Substitutions in a nanobody designed against a YdhG-like protein

The starting design was a 125-residue nanobody that lay against its target, a YdhG-like domain-containing protein from Lactobacillaceae, mainly through its CDR3 loop. All structures and outcomes described here were computed, and none was checked by experiment. Numbering runs sequentially along each chain and follows no antibody scheme.

Target: MPSRVKVTDTNDYINKAAIAAQPILSTLAQLITSELLDFTAKIKWNLPFYEHDKQYVSIAAYQAHVSLSISADLDDATLTAAKTAGYATGQKRLNIGLDQPVPVALVRQVLQLIA

Starting nanobody: QVQLVETGGGLVQAGGSLRLSCAASGRTISGFYMAWFRQAPGTEREFVALITSGGSTEYADSVKGRFVISRDNDKNMAYLQMNSLKSEDTAIYYCGADERGLAELADIPVGYDYWGQGTQVTVSS

Computed backbone of the complex, before any changes:
Amino acid sequence: MPSRVKVTDTNDYINKAAIAAQPILSTLAQLITSELLDFTAKIKWNLPFYEHDKQYVSIAAYQAHVSLSISADLDDATLTAAKTAGYATGQKRLNIGLDQPVPVALVRQVLQLIA
Amino acid sequence: QVQLVETGGGLVQAGGSLRLSCAASGRTISGFYMAWFRQAPGTEREFVALITSGGSTEYADSVKGRFVISRDNDKNMAYLQMNSLKSEDTAIYYCGADERGLAELADIPVGYDYWGQGTQVTVSS
Repeated sequence: MPSRVKVTDTNDYINKAAIAAQPILSTLAQLITSELLDFTAKIKWNLPFYEHDKQYVSIAAYQAHVSLSISADLDDATLTAAKTAGYATGQKRLNIGLDQPVPVALVRQVLQLIA
Repeated sequence: QVQLVETGGGLVQAGGSLRLSCAASGRTISGFYMAWFRQAPGTEREFVALITSGGSTEYADSVKGRFVISRDNDKNMAYLQMNSLKSEDTAIYYCGADERGLAELADIPVGYDYWGQGTQVTVSS
């Protein structure tokens, strides 16, 4: 079983992440807190989570990208917007390569799905 | 998009066996990591087993030696053979799939993009 480094809060997670991921994670954390005012930050599985009622968003750094994951499926409009802008997705997540800029408008669109 | 459907759950006596199946549709899963998670009432969904796209496997300590994960890419299926079942194994079992095939978060739910609706396994004493 892989073991993740223990972290105490989102800032601690970001500070311990790979250098290339830190600005992406910082920008995502700022967008989450500015767009989802009622969400409470916490750590689950040593990852940043932001939760309100049954909804959540989480950020995670991988070896080659950062994921923004939410509790709802991405809708067709968001999937199309991500494809057009050149960003990979999963059913419930947007992936940002370590060499890609943070797509602020697309991130806001994703966050609005659970607002 | 990938759709996953679990089957094979049911009621079984302690010490018995069950085999769960996860049928995938929409896309081939040959490049995917496939995993089983389980969730008892009032708990978070917990890791049970994974099988990589290359066939390597990992298990939670609580099921190691009793459960066997496998896959059949030609049939677009993943399986969980559960032997020597205990009451503690009672849960809803979920099949998960990660199309990126990245191991960094393979033991937690946010590492998986696609999920089935689950199948109930109940182990009676």

The loop's nonpolar residues rested on the target's Trp45, Leu47, Phe49 and Tyr62. Its Asp98 and Asp113 formed salt bridges with target Arg93, and its Asp107 with target Arg4, while framework Glu44 paired with target Lys44.

The first trial put arginine in place of the binder's Glu104, which packed against target Tyr62 and hydrogen-bonded to the backbone of Gln63. The variant was a poorer predicted binder. No reliable pose emerged, perhaps because arginine could not accept that hydrogen bond.

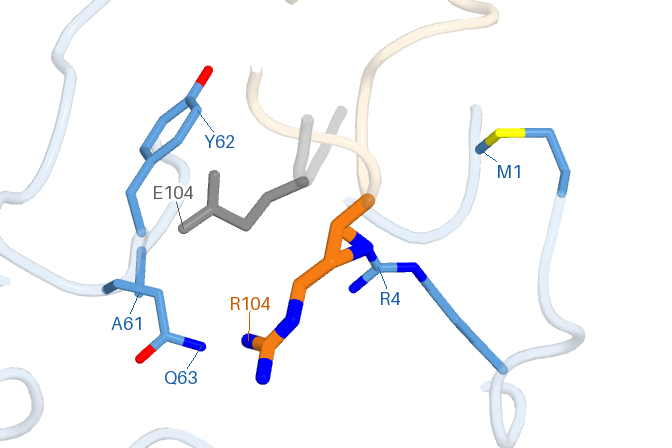
Arginine in place of Glu104 near target Tyr62 and Gln63, with the old side chain gray, the new one orange and target residues blue. Dashes in these pictures mark polar contacts in a single prediction; some don't hold up in repeat predictions, and the text doesn't count them.

Leucine was then tried in place of the same Glu104. This design was predicted to bind worse than the start. It too could not be placed with confidence, suggesting that nonpolar bulk was no substitute for the carboxylate.

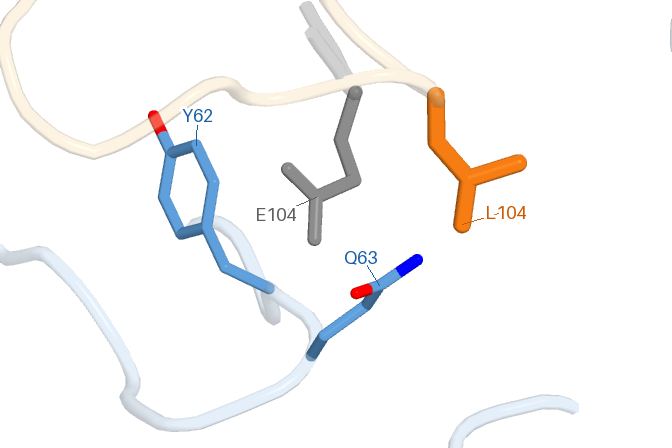
Leucine in place of Glu104, beside target Tyr62 and Gln63.

The third trial combined glycine in place of Arg100, which only grazed the target, with threonine in place of Ile108, which touched target Arg4, Trp45 and Leu47. The pair gave a better predicted binder and became the running best. Gly100 made no lasting contact and Thr108 kept only Trp45, but the binder's Leu105 and Val110 now reached Leu47, and Val110 also met Trp45. Among the losses was Glu104's hydrogen bond, evidently dispensable here. The loop may have settled more closely, though neither substitution could be credited alone.

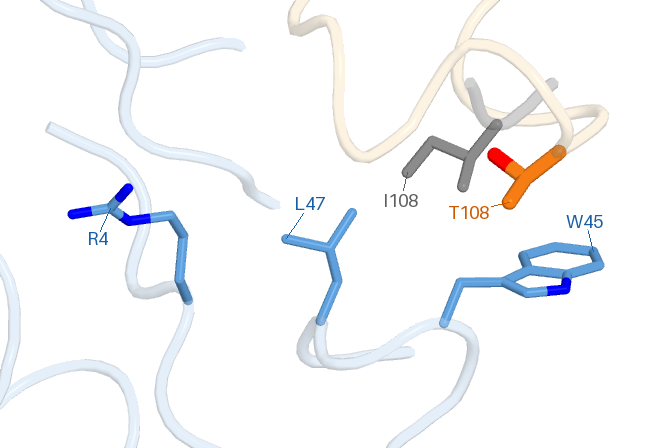
Threonine in place of Ile108, with target Arg4, Trp45 and Leu47.

Next came isoleucine in place of Gly101, a binder residue with no stable target contact. The design was more likely to bind, by the model, and the substitution was kept. Ile101 made no stable contact either, so the contacts left the gain unexplained; it may have stiffened the loop.

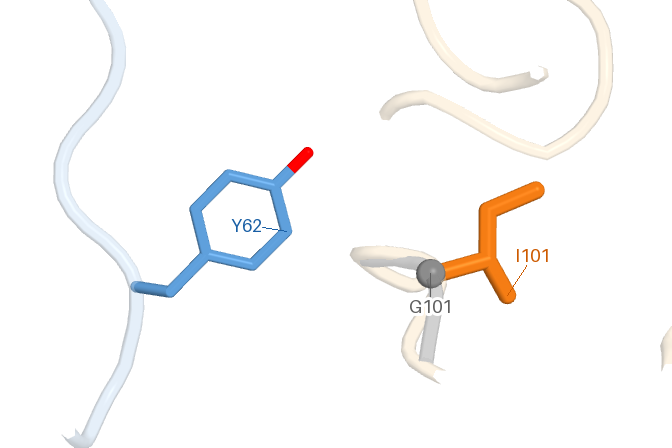
Isoleucine in place of Gly101, shown with target Tyr62.

The fifth trial placed isoleucine at the binder's Val110, which sat on target Trp45, Leu47 and Phe49 and hydrogen-bonded through its backbone to Arg93. The result was expected to be a much stronger binder and became the running best. Ile110 retained those contacts and also reached Tyr56 and Ser58. Its extra carbon probably filled this largely hydrophobic patch more completely while preserving valine's branched shape.

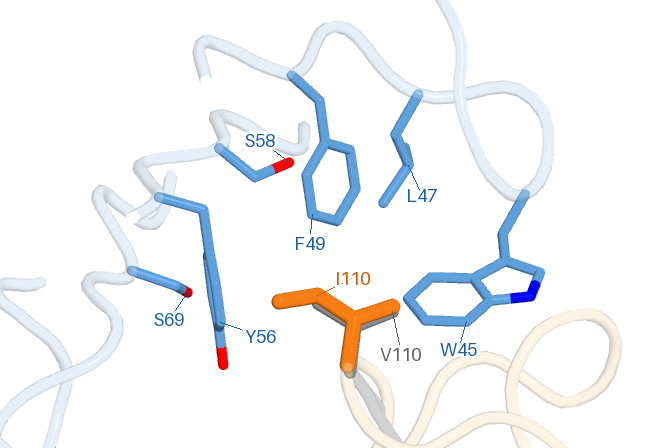
Isoleucine in place of Val110, among target Trp45, Leu47, Phe49, Tyr56 and Ser58.

In the running best, the binder's Asp113 lay against target Gly90, Gln91 and Arg93 and hydrogen-bonded to the backbone of Gln91 and Lys92. With glutamate in its place, the design was predicted to bind far worse. Glu113 bonded to the backbone of Gly90 instead, and the neighbouring Tyr114 lost its hold on Gly90 and Gln91. The charge was unchanged, so the added length was the likely fault.

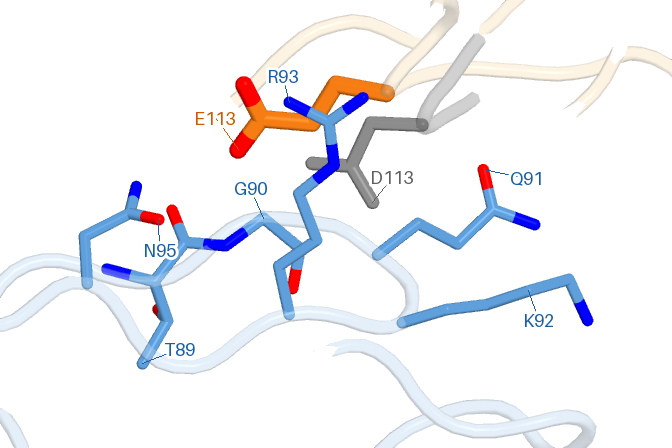
Glutamate in place of Asp113, beside target Gly90, Gln91, Lys92 and Arg93.

Asparagine in place of Asp113 offered the same target loop a neutral group of similar size. It made a much poorer predicted binder. Asn113 still touched Gly90 and Arg93 but lacked the hydrogen bonds, and other binder contacts fell away, including Ile110's with Leu47. An amide probably accepted bonds from backbone NH groups less well than a carboxylate.

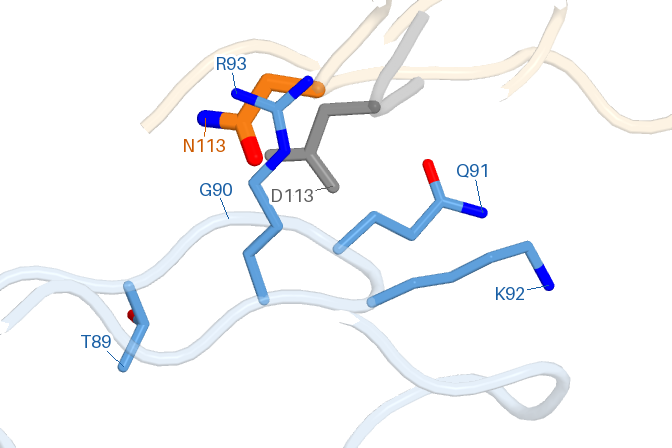
Asparagine in place of Asp113, with target Gly90 through Arg93.

The eighth trial paired lysine in place of Asp113 with glutamine in place of Tyr114, whose ring lay on target Gly90 and Gln91. By the model, this variant was far less likely to bind. It had no dependable pose, and the two substitutions' effects could not be separated in this trial.

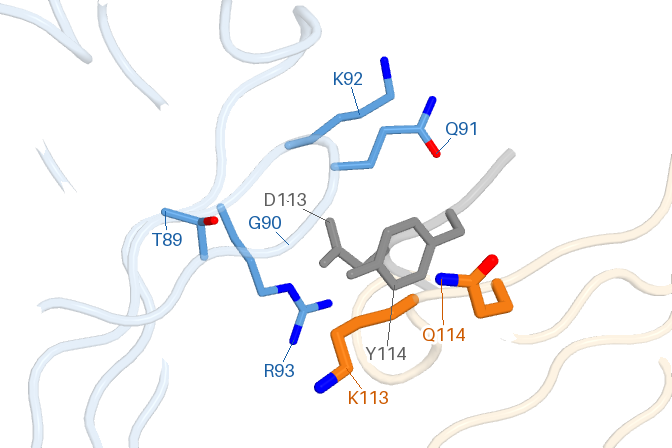
Lysine in place of Asp113 and glutamine in place of Tyr114, near target Gly90, Gln91 and Arg93.

The binder's Gly111 hydrogen-bonded through its backbone to target Arg93. Leucine in its place was expected to give a much weaker binder. The complex could not be modelled with confidence, possibly because there was little room for a side chain.

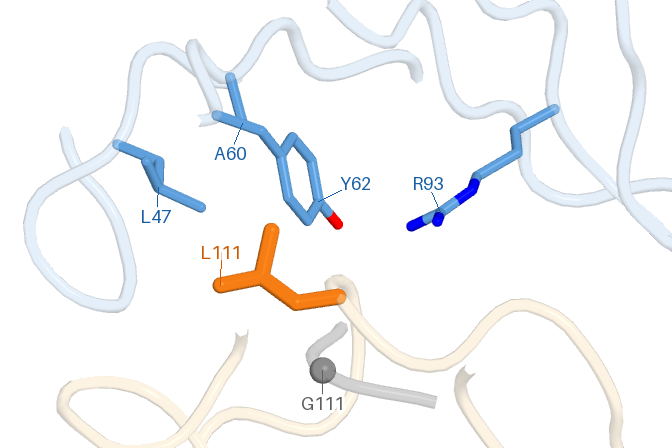
Leucine in place of Gly111, near target Leu47, Tyr62 and Arg93.

The tenth trial put tyrosine in place of that glycine next to Arg93. It was predicted to bind far worse. Again no pose was trustworthy, consistent with crowding or with a backbone bend that favored glycine.

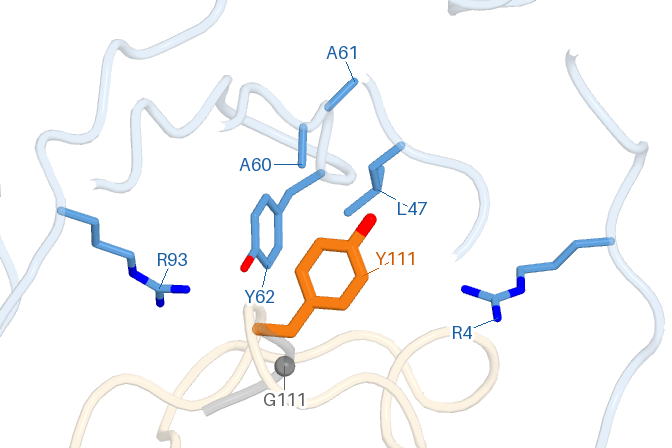
Tyrosine in place of Gly111, near target Leu47, Tyr62 and Arg93.

Arginine in place of Leu102, which rested on target Tyr62, was then combined with glycine in place of the hydrogen-bonding Asp113. This was a far poorer predicted binder. No convincing pose was found; a nonpolar contact and a polar anchor had been altered together, and either might have been responsible.

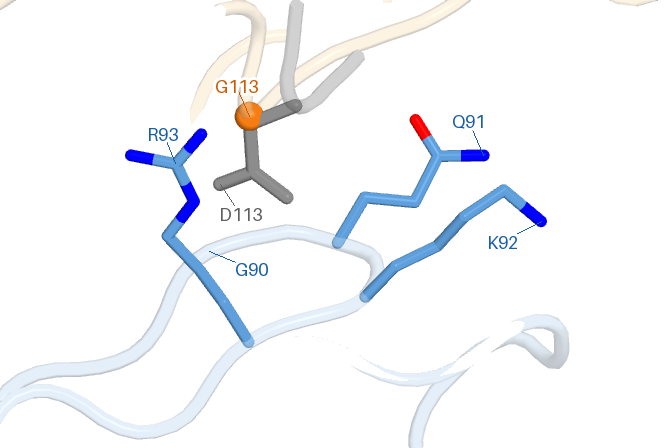
Glycine in place of Asp113, with target Gly90 through Arg93.

The twelfth trial put lysine in place of Tyr114, the binder's ring over target Gly90 and Gln91. The design was less likely to bind, by the model. Lys114 only brushed those residues, although Asp113 gained a salt bridge with Arg93. A flexible chain presumably covered this loop less well than a flat ring.

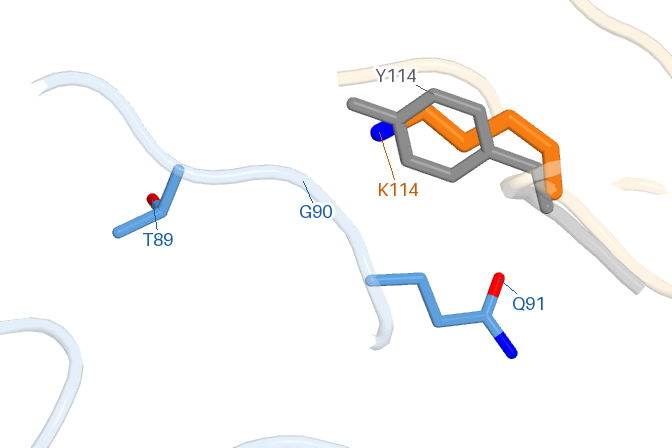
Lysine in place of Tyr114, beside target Thr89, Gly90 and Gln91.

Lysine in place of Asp113, the partner of the Gln91 and Lys92 backbone, was next tried alone. It was expected to be a much weaker binder. No reliable pose formed, so this substitution sufficed for a loss like that of the eighth trial. Lysine could not accept the hydrogen bonds and was probably repelled by target Lys92 and Arg93.

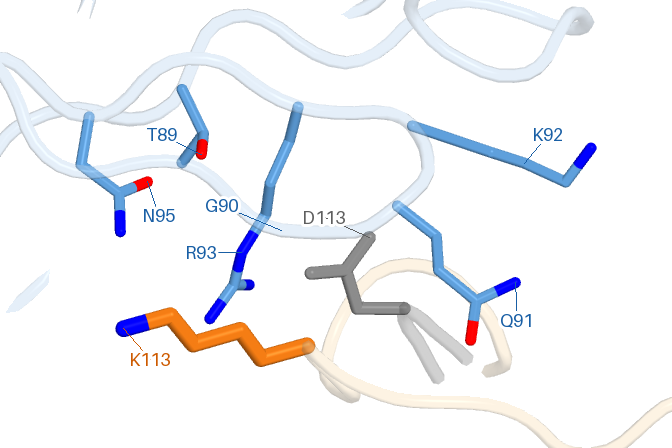
Lysine in place of Asp113, near target Gln91, Lys92 and Arg93.

The fourteenth trial set tyrosine in place of the binder's Leu102, against target Tyr62. The variant was predicted to bind far worse. Tyr102 kept that contact, reached His65 and Arg93 and hydrogen-bonded to Asn95, but the pose shifted, and both Asp98 and Gly111 lost their bonds to Arg93. The larger ring seemed to win its contacts at the expense of more valuable ones.

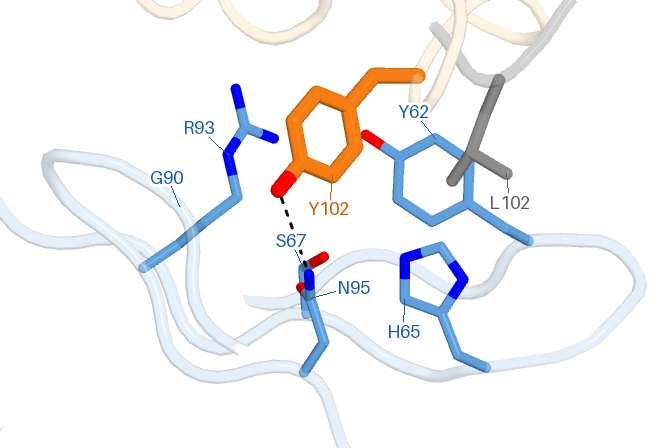
Tyrosine in place of Leu102 near target Tyr62, His65, Arg93 and Asn95, with the old binder laid onto the new pose.

Glycine alone in place of Asp113 removed the side chain facing the target's Gly90 to Arg93 stretch. The design was a much poorer predicted binder. Only a hydrogen bond between the backbones of Gly113 and Gln91 remained there, again implying that the carboxylate mattered. This substitution could by itself account for the eleventh trial's loss, leaving arginine at 102 unjudged.

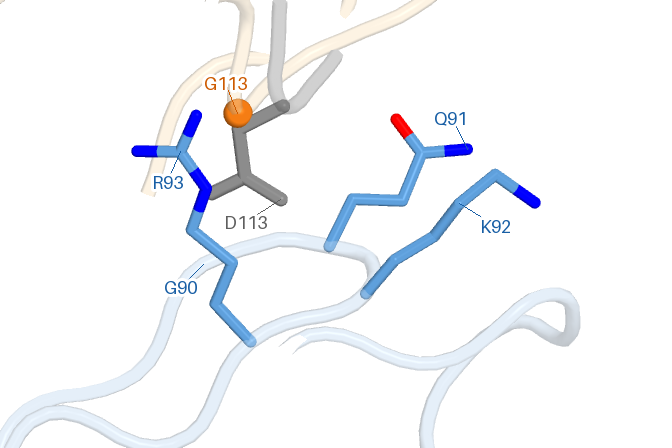
Glycine in place of Asp113, beside target Gly90, Gln91, Lys92 and Arg93.

The sixteenth trial put tryptophan in place of the binder's Thr108, which touched target Trp45. By the model, binding became far less likely. Trp108 still met Trp45, and Asp113 gained a salt bridge with Arg93, so the contacts did not explain the decline. The bulky ring may have strained the loop.

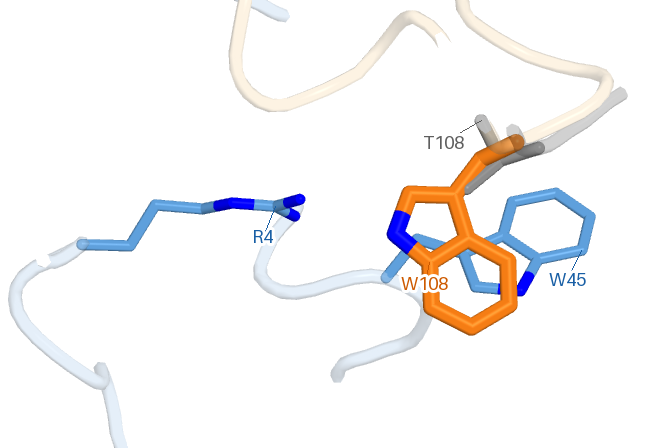
Tryptophan in place of Thr108, with target Arg4 and Trp45.

Proline was also tried in place of Thr108, beside Trp45. A much weaker binder was expected. The pose became uncertain, perhaps because a proline directly before Pro109 restricted the backbone too severely.

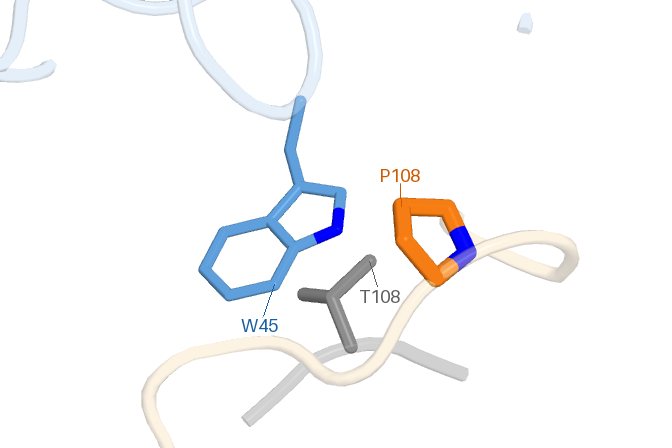
Proline in place of Thr108 near target Trp45, with the variant laid onto the earlier design's pose.

The eighteenth trial put valine in place of Gly111, whose backbone bonded to target Arg93. It was predicted to bind far worse. Val111 kept that bond and touched Tyr62, and new salt bridges appeared elsewhere, but Ile110 lost Leu47 and its own bond to Arg93, while Asp113 lost its bond to Lys92. Even a modest side chain apparently dislodged its neighbours.

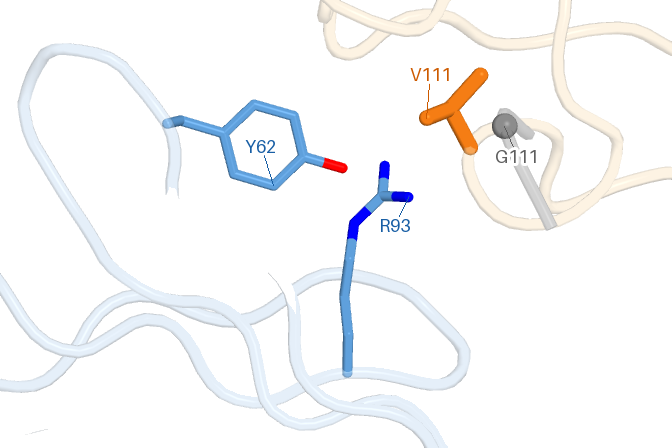
Valine in place of Gly111, with target Tyr62 and Arg93.

The best design overall was therefore that of the fifth trial, carrying Gly100, Ile101, Thr108 and Ile110. It was a far better predicted binder than the start, with a confidently modelled interface.

Final nanobody: QVQLVETGGGLVQAGGSLRLSCAASGRTISGFYMAWFRQAPGTEREFVALITSGGSTEYADSVKGRFVISRDNDKNMAYLQMNSLKSEDTAIYYCGADEGILAELADTPIGYDYWGQGTQVTVSS

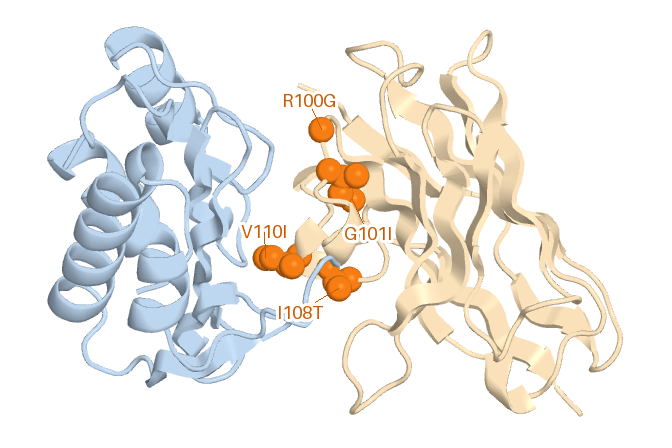
The final complex, with the target pale blue, the binder pale orange and side chains that differ from the start as orange spheres.

For this target, the predictions favored a CDR3 that filled the patch around Trp45, Leu47, Phe49 and Tyr56 with isoleucine at binder position 110, supported by Leu105, Thr108 and Pro109. They also favored a close grip on the target's Gly90 to Arg93 stretch, with glycine at 111, aspartate at 113, tyrosine's flat ring at 114 and Asp98 paired with Arg93. Near target Tyr62, leucine at 102 and glutamate at 104 were preferred to the alternatives tried, while glycine at 100, tested only alongside Thr108, and isoleucine at 101 needed no steady target contact. The predictions argued against side chains at 111, changes of length or charge at 113, tryptophan or proline at 108, and new contacts gained by disturbing the bonds to Arg93.